A binder for this site on enamine/imine deaminase had to cover aromatic and aliphatic side chains while accommodating the charged and polar groups around them, which are costly to strip of water. The starting point was a helical minibinder of 84 residues. Every structure and binding effect described here was computed, not measured.

Target sequence: MSKVITSKTAPDAIGPYSHGNAFGDLIFTSGQLPVCKEKGGIVDGGVAEQSYQSLVNLRSVIEAGGGDMDTVVKTTCYLANISDFAAFNEVYAQFFKTECPARSCFAVKDLPMGALVEIEAIAYRK

Starting binder: MSPLRRRVAELRAEIMRRLKELNKEKRLTKEQQKVVEQMFEAKIAFAGILKKEEVTDADVAEAEAETEDVRRNHEALQRELRQQ

Folding the sequences together gives this model.
């Protein structure tokens, strides 16, 4: 029942993981770093720009799985610094406006590649 | 700060102000949301320019052109919102 989901536009997986997996009607994404595939690394700017890029990558994985941002039921958001929460939240609100998913958001010791943000989601197929 | 670097920073600040104005909108169509995303893409691109050791005339021309496109799209979006 598990099915690998691969986005054409999200950064390639460089380890033992997939962009996402489907089980029944549910989509589970890996954590999305603020990497731009064309740049080959973390986007320029601060937490706002990084939040934006992580959410764009997240959306692309969800869409590749047959969902969209309106079908997200849970997000888990990892910050490098809890002081960035307000700036992150302002960008997040551009992608989740009404009927928002359940959310966990907290700071961690380190994120891969020195990222400021990482975001994963659970969504359903349309 | 060089005058060229200052100009790109000013253009980026303008885009940030325009984006902040749109943050007040509770609901945009998917097509209208593209304007918000254009503004984020411009902020990223200008942040990249501002990291350079030297900002060139070509960099400023690129930033000016992108900002003008943002202005046109933002003003069109504001007109649509007033008509709703």
């Amino acid at each position: 029942m598990s099915k690998v989901i691969t986005s054409k536009t999200a950064p390639d997986a460089i380890g033992p993981y997939s962009h996402g997996n489907a089980f029944g009607d549910l989509i589970f994404t890996s954590g999305q770093l603020p990497v731009c595939k064309e740049k080959g690394g973390i986007v320029d700017g601060g937490v706002a720009e990084q939040s934006y890029q992580s959410l764009v990558n997240l959306r692309s994985v969800i869409e590749a799985g047959g969902g969209d941002m309106d079908t997200v039921v849970k997000t888990t958001c990892y910050l490098a610094n809890i002081s960035d929460f307000a700036a992150f939240n302002e960008v997040y609100a551009q992608f989740f406006k009404t009927e928002c998913p359940a959310r966990s958001c907290f700071a961690v010791k380190d994120l891969p590649m020195g990222a400021l943000v990482e975001i994963e989601a659970i969504a359903y197929r349309k | 700060m060089s005058p060229l670097r200052r100009r790109v920073a000013e253009l980026r600040a303008e885009i940030m102000r325009r984006l902040k104005e749109l943050n007040k909108e509770k609901r945009l169509t998917k097509e209208q949301q593209k304007v918000v995303e254009q503004m984020f893409e411009a902020k990223i691109a200008f942040a990249g320019i501002l990291k350079k050791e030297e900002v060139t005339d070509a960099d400023v021309a690129e930033a000016e052109a992108e900002t003008e496109d943002v202005r046109r799209n933002h003003e069109a979006l504001q007109r649509e919102l007033r008509q709703q």

The binder's second helix supplied most of the interface, setting Glu37, Phe40, Glu41 and Ile44 around the target's Tyr52. The first helix and the following loop added polar contacts.

The first mutant, Gln33Phe, was predicted to improve binding. In the second helix, Gln33 had hydrogen-bonded to the backbone of target Gln94, whereas the phenylalanine lay against both Gln94 and its neighbor Phe95. Burying the ring probably more than repaid the lost bond. The binder's Leu19 and Asn23 also adjusted their contacts, and this became the best design so far.

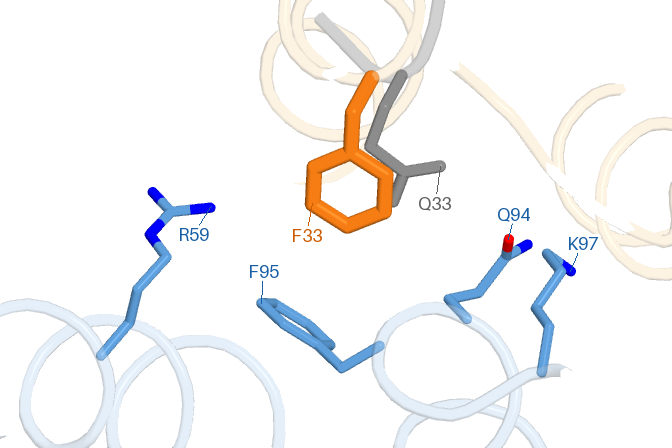
Gln33Phe near target Gln94 and Phe95, with the old side chain gray, the new one orange and target residues blue. Throughout, dashed lines are the polar contacts of just the one model drawn; the text goes by what most predictions agree on, which may be fewer bonds.

For Arg12Lys/Ala47Tyr/Lys51Ala, the binding prediction was a loss. The tyrosine reached target Asp44, Gly45 and Glu49, but the salt bridges from binder position 12 to Glu49 and position 51 to Asp44 disappeared. Extra packing apparently did not compensate on this acidic patch, and the swaps were dropped.

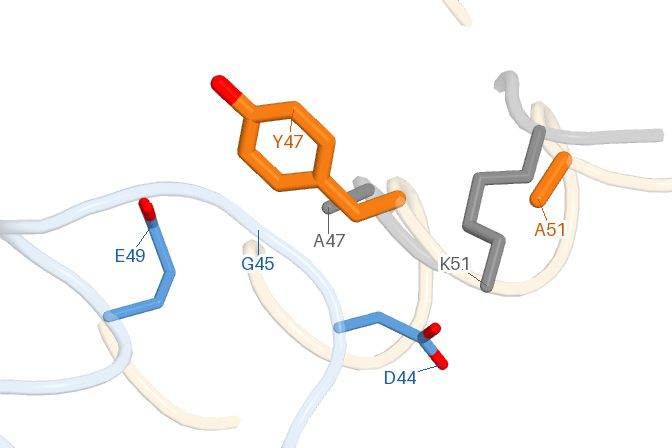
Ala47Tyr and Lys51Ala beside target Asp44, Gly45 and Glu49.

The computed effect of Lys20Tyr/Asn23Tyr/Ala47Asp was strongly negative. No reliable placement of the binder emerged, leaving only the old contacts as clues. In the first helix, Asn23 had hydrogen-bonded to target Lys97 and the Glu90 backbone, while Lys20 only grazed Glu90. The rings may have crowded that region, or the new aspartate may have repelled target Asp44.

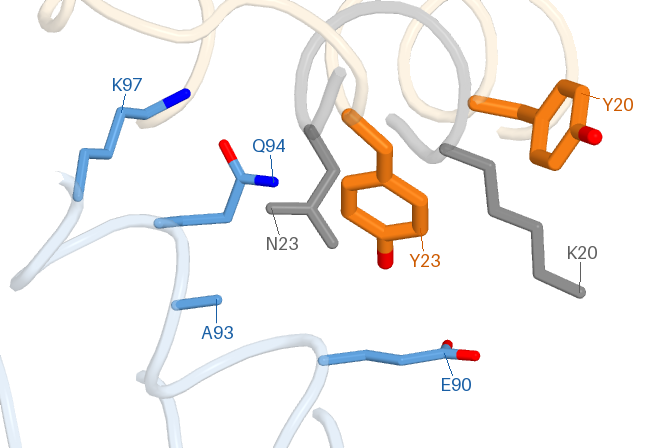
Asn23Tyr and Lys20Tyr with target Glu90, Ala93, Gln94 and Lys97.

Phe40Val/Lys43Ala/Gly48Ser was expected to compromise binding severely, and its bound arrangement was uncertain. It removed both the ring that had covered target Tyr52, Val91 and Gln94 and the lysine paired with target Glu49. Smaller side chains plausibly left the center underfilled, although the serine could also have contributed.

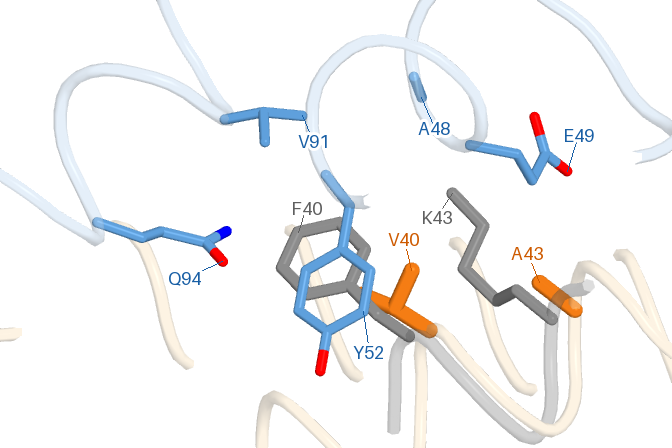
Phe40Val and Lys43Ala with target Glu49, Tyr52, Val91 and Gln94.

The prediction for Leu22His was essentially no change, and the swap was not kept. Either side chain only brushed target Gln94 from the first helix. Hydrogen bonds from the binder's Leu19 and Asn23 were lost at little apparent cost, suggesting a tolerant edge.

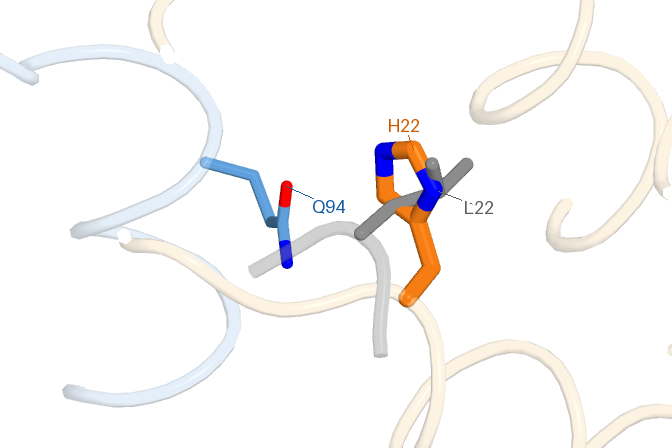
Leu22His beside target Gln94.

Asn23Leu/Glu41Gln/Lys43Leu had a strongly negative effect on modelled binding. Leu23 rested against target Glu90 and Gln94 without the asparagine's hydrogen bonds, Gln41 lost the hydrogen bond to target Tyr52, and Leu43 touched target Glu49 with no charge to offer. Several polar groups may have been left poorly compensated, but no single swap could be blamed.

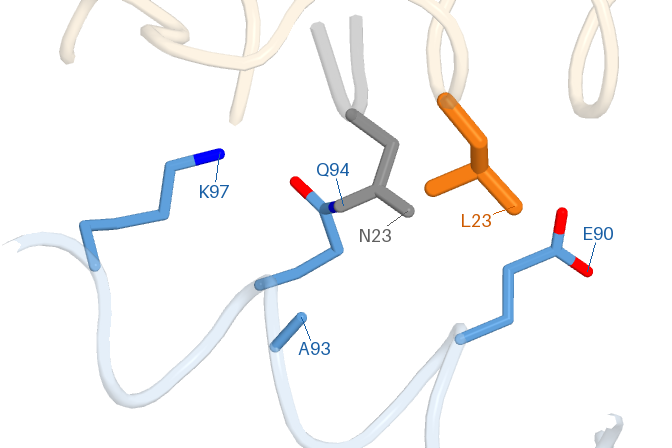
Asn23Leu among target Glu90, Ala93, Gln94 and Lys97.

Phe40Tyr alone was predicted to leave binding about where it was. The ring still met target Tyr52 and Val91, though no longer Gln94. Preserved aromatic packing probably explained the tolerance for a hydroxyl, and the best design so far retained phenylalanine.

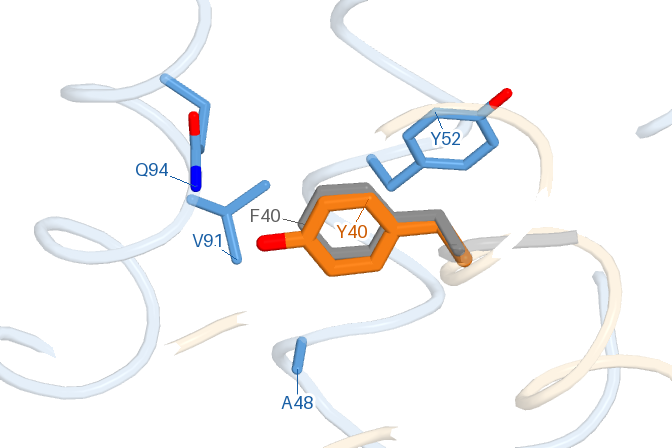
Phe40Tyr with target Ala48, Tyr52, Val91 and Gln94.

The computed verdict on Phe33Leu/Phe40Tyr/Ile44Asn was a large loss, with no trustworthy model of the complex. Since Tyr40 had been tolerated alone, suspicion fell on the other swaps. Leu33 gave up the ring beside target Phe95, and Asn44 put a polar amide where isoleucine had fitted against target Val43, Glu49 and Tyr52.

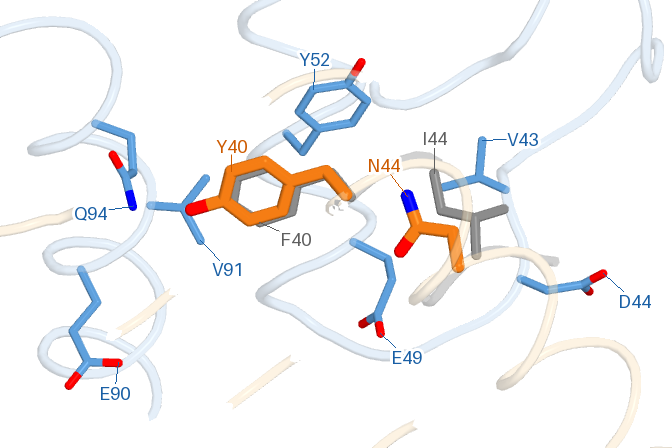
Ile44Asn and Phe40Tyr laid onto the earlier design's pose, near target Val43, Glu49, Tyr52 and Val91.

The predicted effect of Arg12Lys/Leu28Met/Phe40Tyr was positive, making this the best design so far. Here Lys12 kept the salt bridge to target Glu49, Tyr40 lay against target Tyr52 and Val91, and loop residue 28 had no lasting contact before or after. The contacts did not explain the gain, so the credit belonged to the combination.

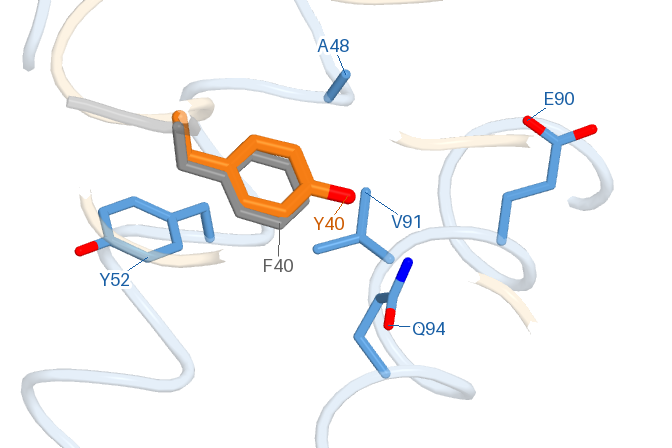
Phe40Tyr with target Tyr52, Glu90, Val91 and Gln94.

On that background, Ile44Lys was expected to weaken binding greatly, and the binder could not be placed with confidence. The branched hydrocarbon had nestled among target Val43, Glu49 and Tyr52. Burying a charge there probably cost more than the nearby carboxylate could repay.

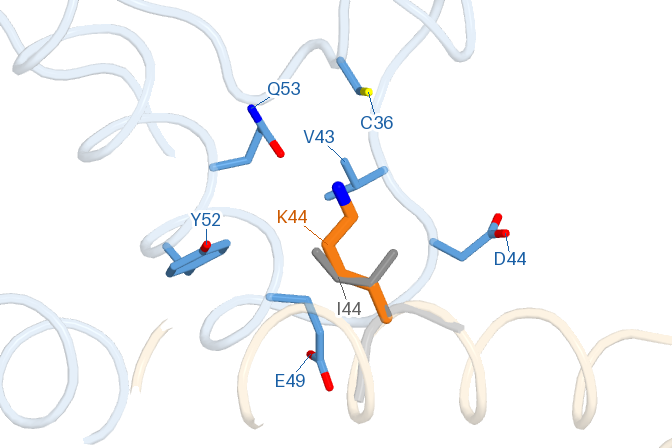
Ile44Lys laid onto the earlier design's pose, among target Val43, Glu49 and Tyr52.

For Lys43Tyr, the prediction was no real change, so lysine stayed. The ring maintained contact with target Glu49 but gave up the salt bridge, while binder Asn23 and Tyr40 gained contacts elsewhere. A positive charge at position 43 thus seemed dispensable when a large side chain remained.

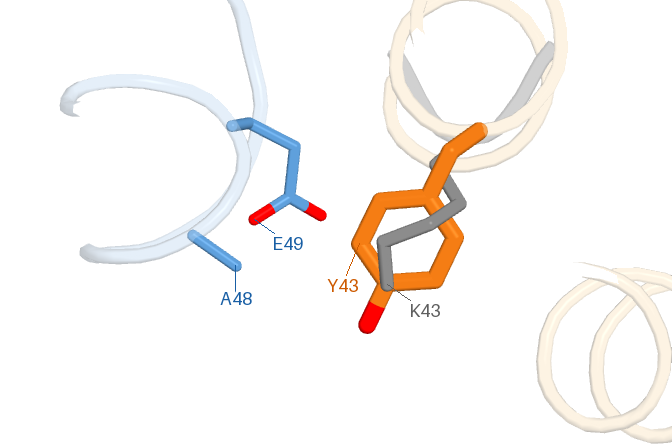
Lys43Tyr beside target Ala48 and Glu49.

The modelled effect of Gly48Glu was strongly negative, and the binding geometry was unresolved. The glycine had sat just within reach of target Asp44. Glutamate added both bulk and like charge there, and either could have been responsible.

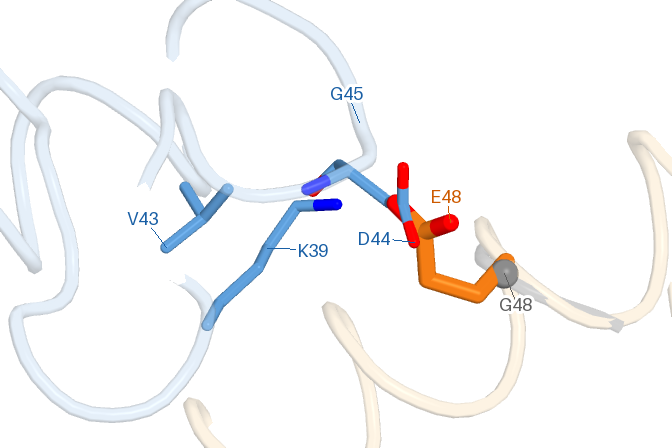
Gly48Glu laid onto the earlier design's pose, near target Lys39, Val43, Asp44 and Gly45.

Lys12Tyr was predicted to impair binding badly and yielded no dependable complex. The lysine had reached from the first helix to pair with target Glu49. A rigid, neutral ring could not reproduce that pairing and may also have fitted poorly.

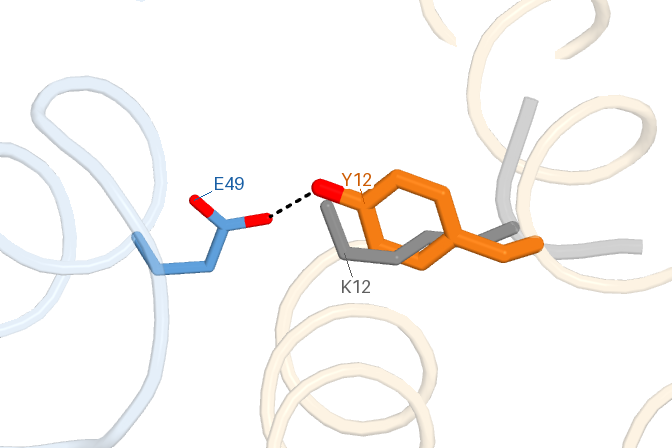
Lys12Tyr beside target Glu49.

The computed result for Asn23Ala was little change, and it was not carried forward. In the best design so far, the asparagine leaned on target Gln94, whereas alanine merely skimmed Gln94 and Lys97. Losing this amide was therefore unlikely to be the whole explanation for the earlier setbacks involving position 23.

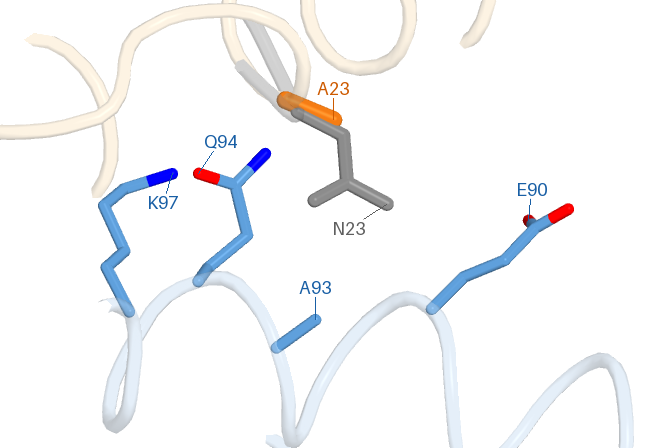
Asn23Ala with target Glu90, Ala93, Gln94 and Lys97.

Glu37Tyr had a strongly negative predicted effect, leaving the binder's position in doubt. The glutamate had lain against target Tyr52 while forming a salt bridge with target Arg59. Tyrosine removed the complementary charge and perhaps crowded the target's ring.

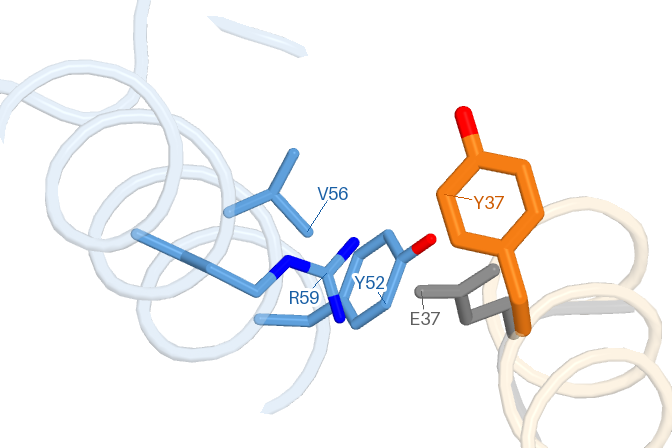
Glu37Tyr laid onto the earlier design's pose, near target Tyr52, Val56 and Arg59.

Lys43Arg was expected to strengthen binding and was kept. Like lysine, arginine lay along target Glu49 and formed a salt bridge with it, while the binder's Lys12 lost its own bridge to that residue. The broad guanidinium group may have combined packing and charge pairing better than lysine or tyrosine, though the contacts alone did not establish this.

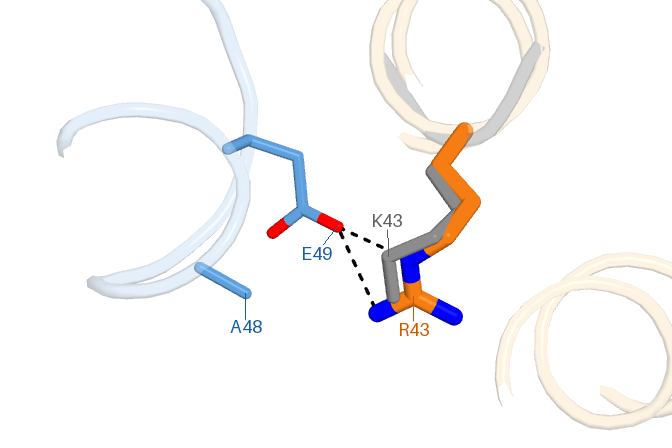
Lys43Arg beside target Ala48 and Glu49.

The best design overall carried Arg12Lys/Leu28Met/Gln33Phe/Phe40Tyr/Lys43Arg and was predicted to bind far better than the start, with a confidently modelled interface.

Final binder: MSPLRRRVAELKAEIMRRLKELNKEKRMTKEQFKVVEQMYEARIAFAGILKKEEVTDADVAEAEAETEDVRRNHEALQRELRQQ

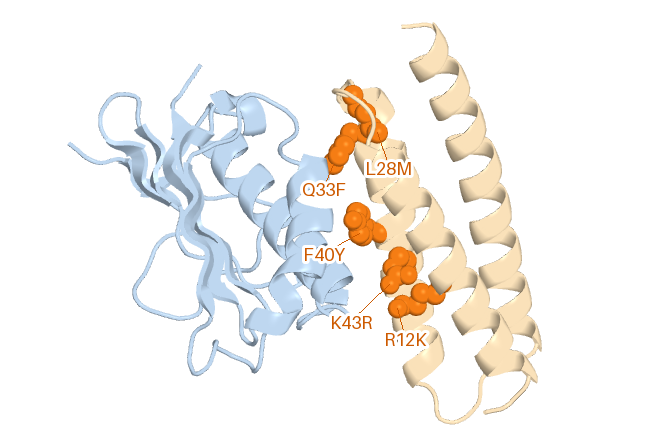
The whole final complex, with the target pale blue, the binder pale orange and side chains that differ from the start as orange spheres.

The predictions favored a second helix with nonpolar packing flanked by complementary charges. That meant phenylalanine at binder position 33 against target Gln94 and Phe95, phenylalanine or tyrosine at 40 over target Tyr52 and Val91, and isoleucine at 44 against target Val43 and Tyr52. Around these, they favored glutamate at 37 facing target Arg59 and arginine at 43 facing target Glu49. The binder's Glu41 and Lys51 also remained, paired with target Tyr52 and Asp44 respectively, though neither was tested alone.

Binder positions 22 and 23 each tolerated a single swap, while position 12 fared better with lysine or arginine than with tyrosine. The changes to avoid, on these predictions, were a charged or probably any polar side chain at 44, a ring replacing the charge at 12 or 37, and added acidic bulk opposite the target's Asp44.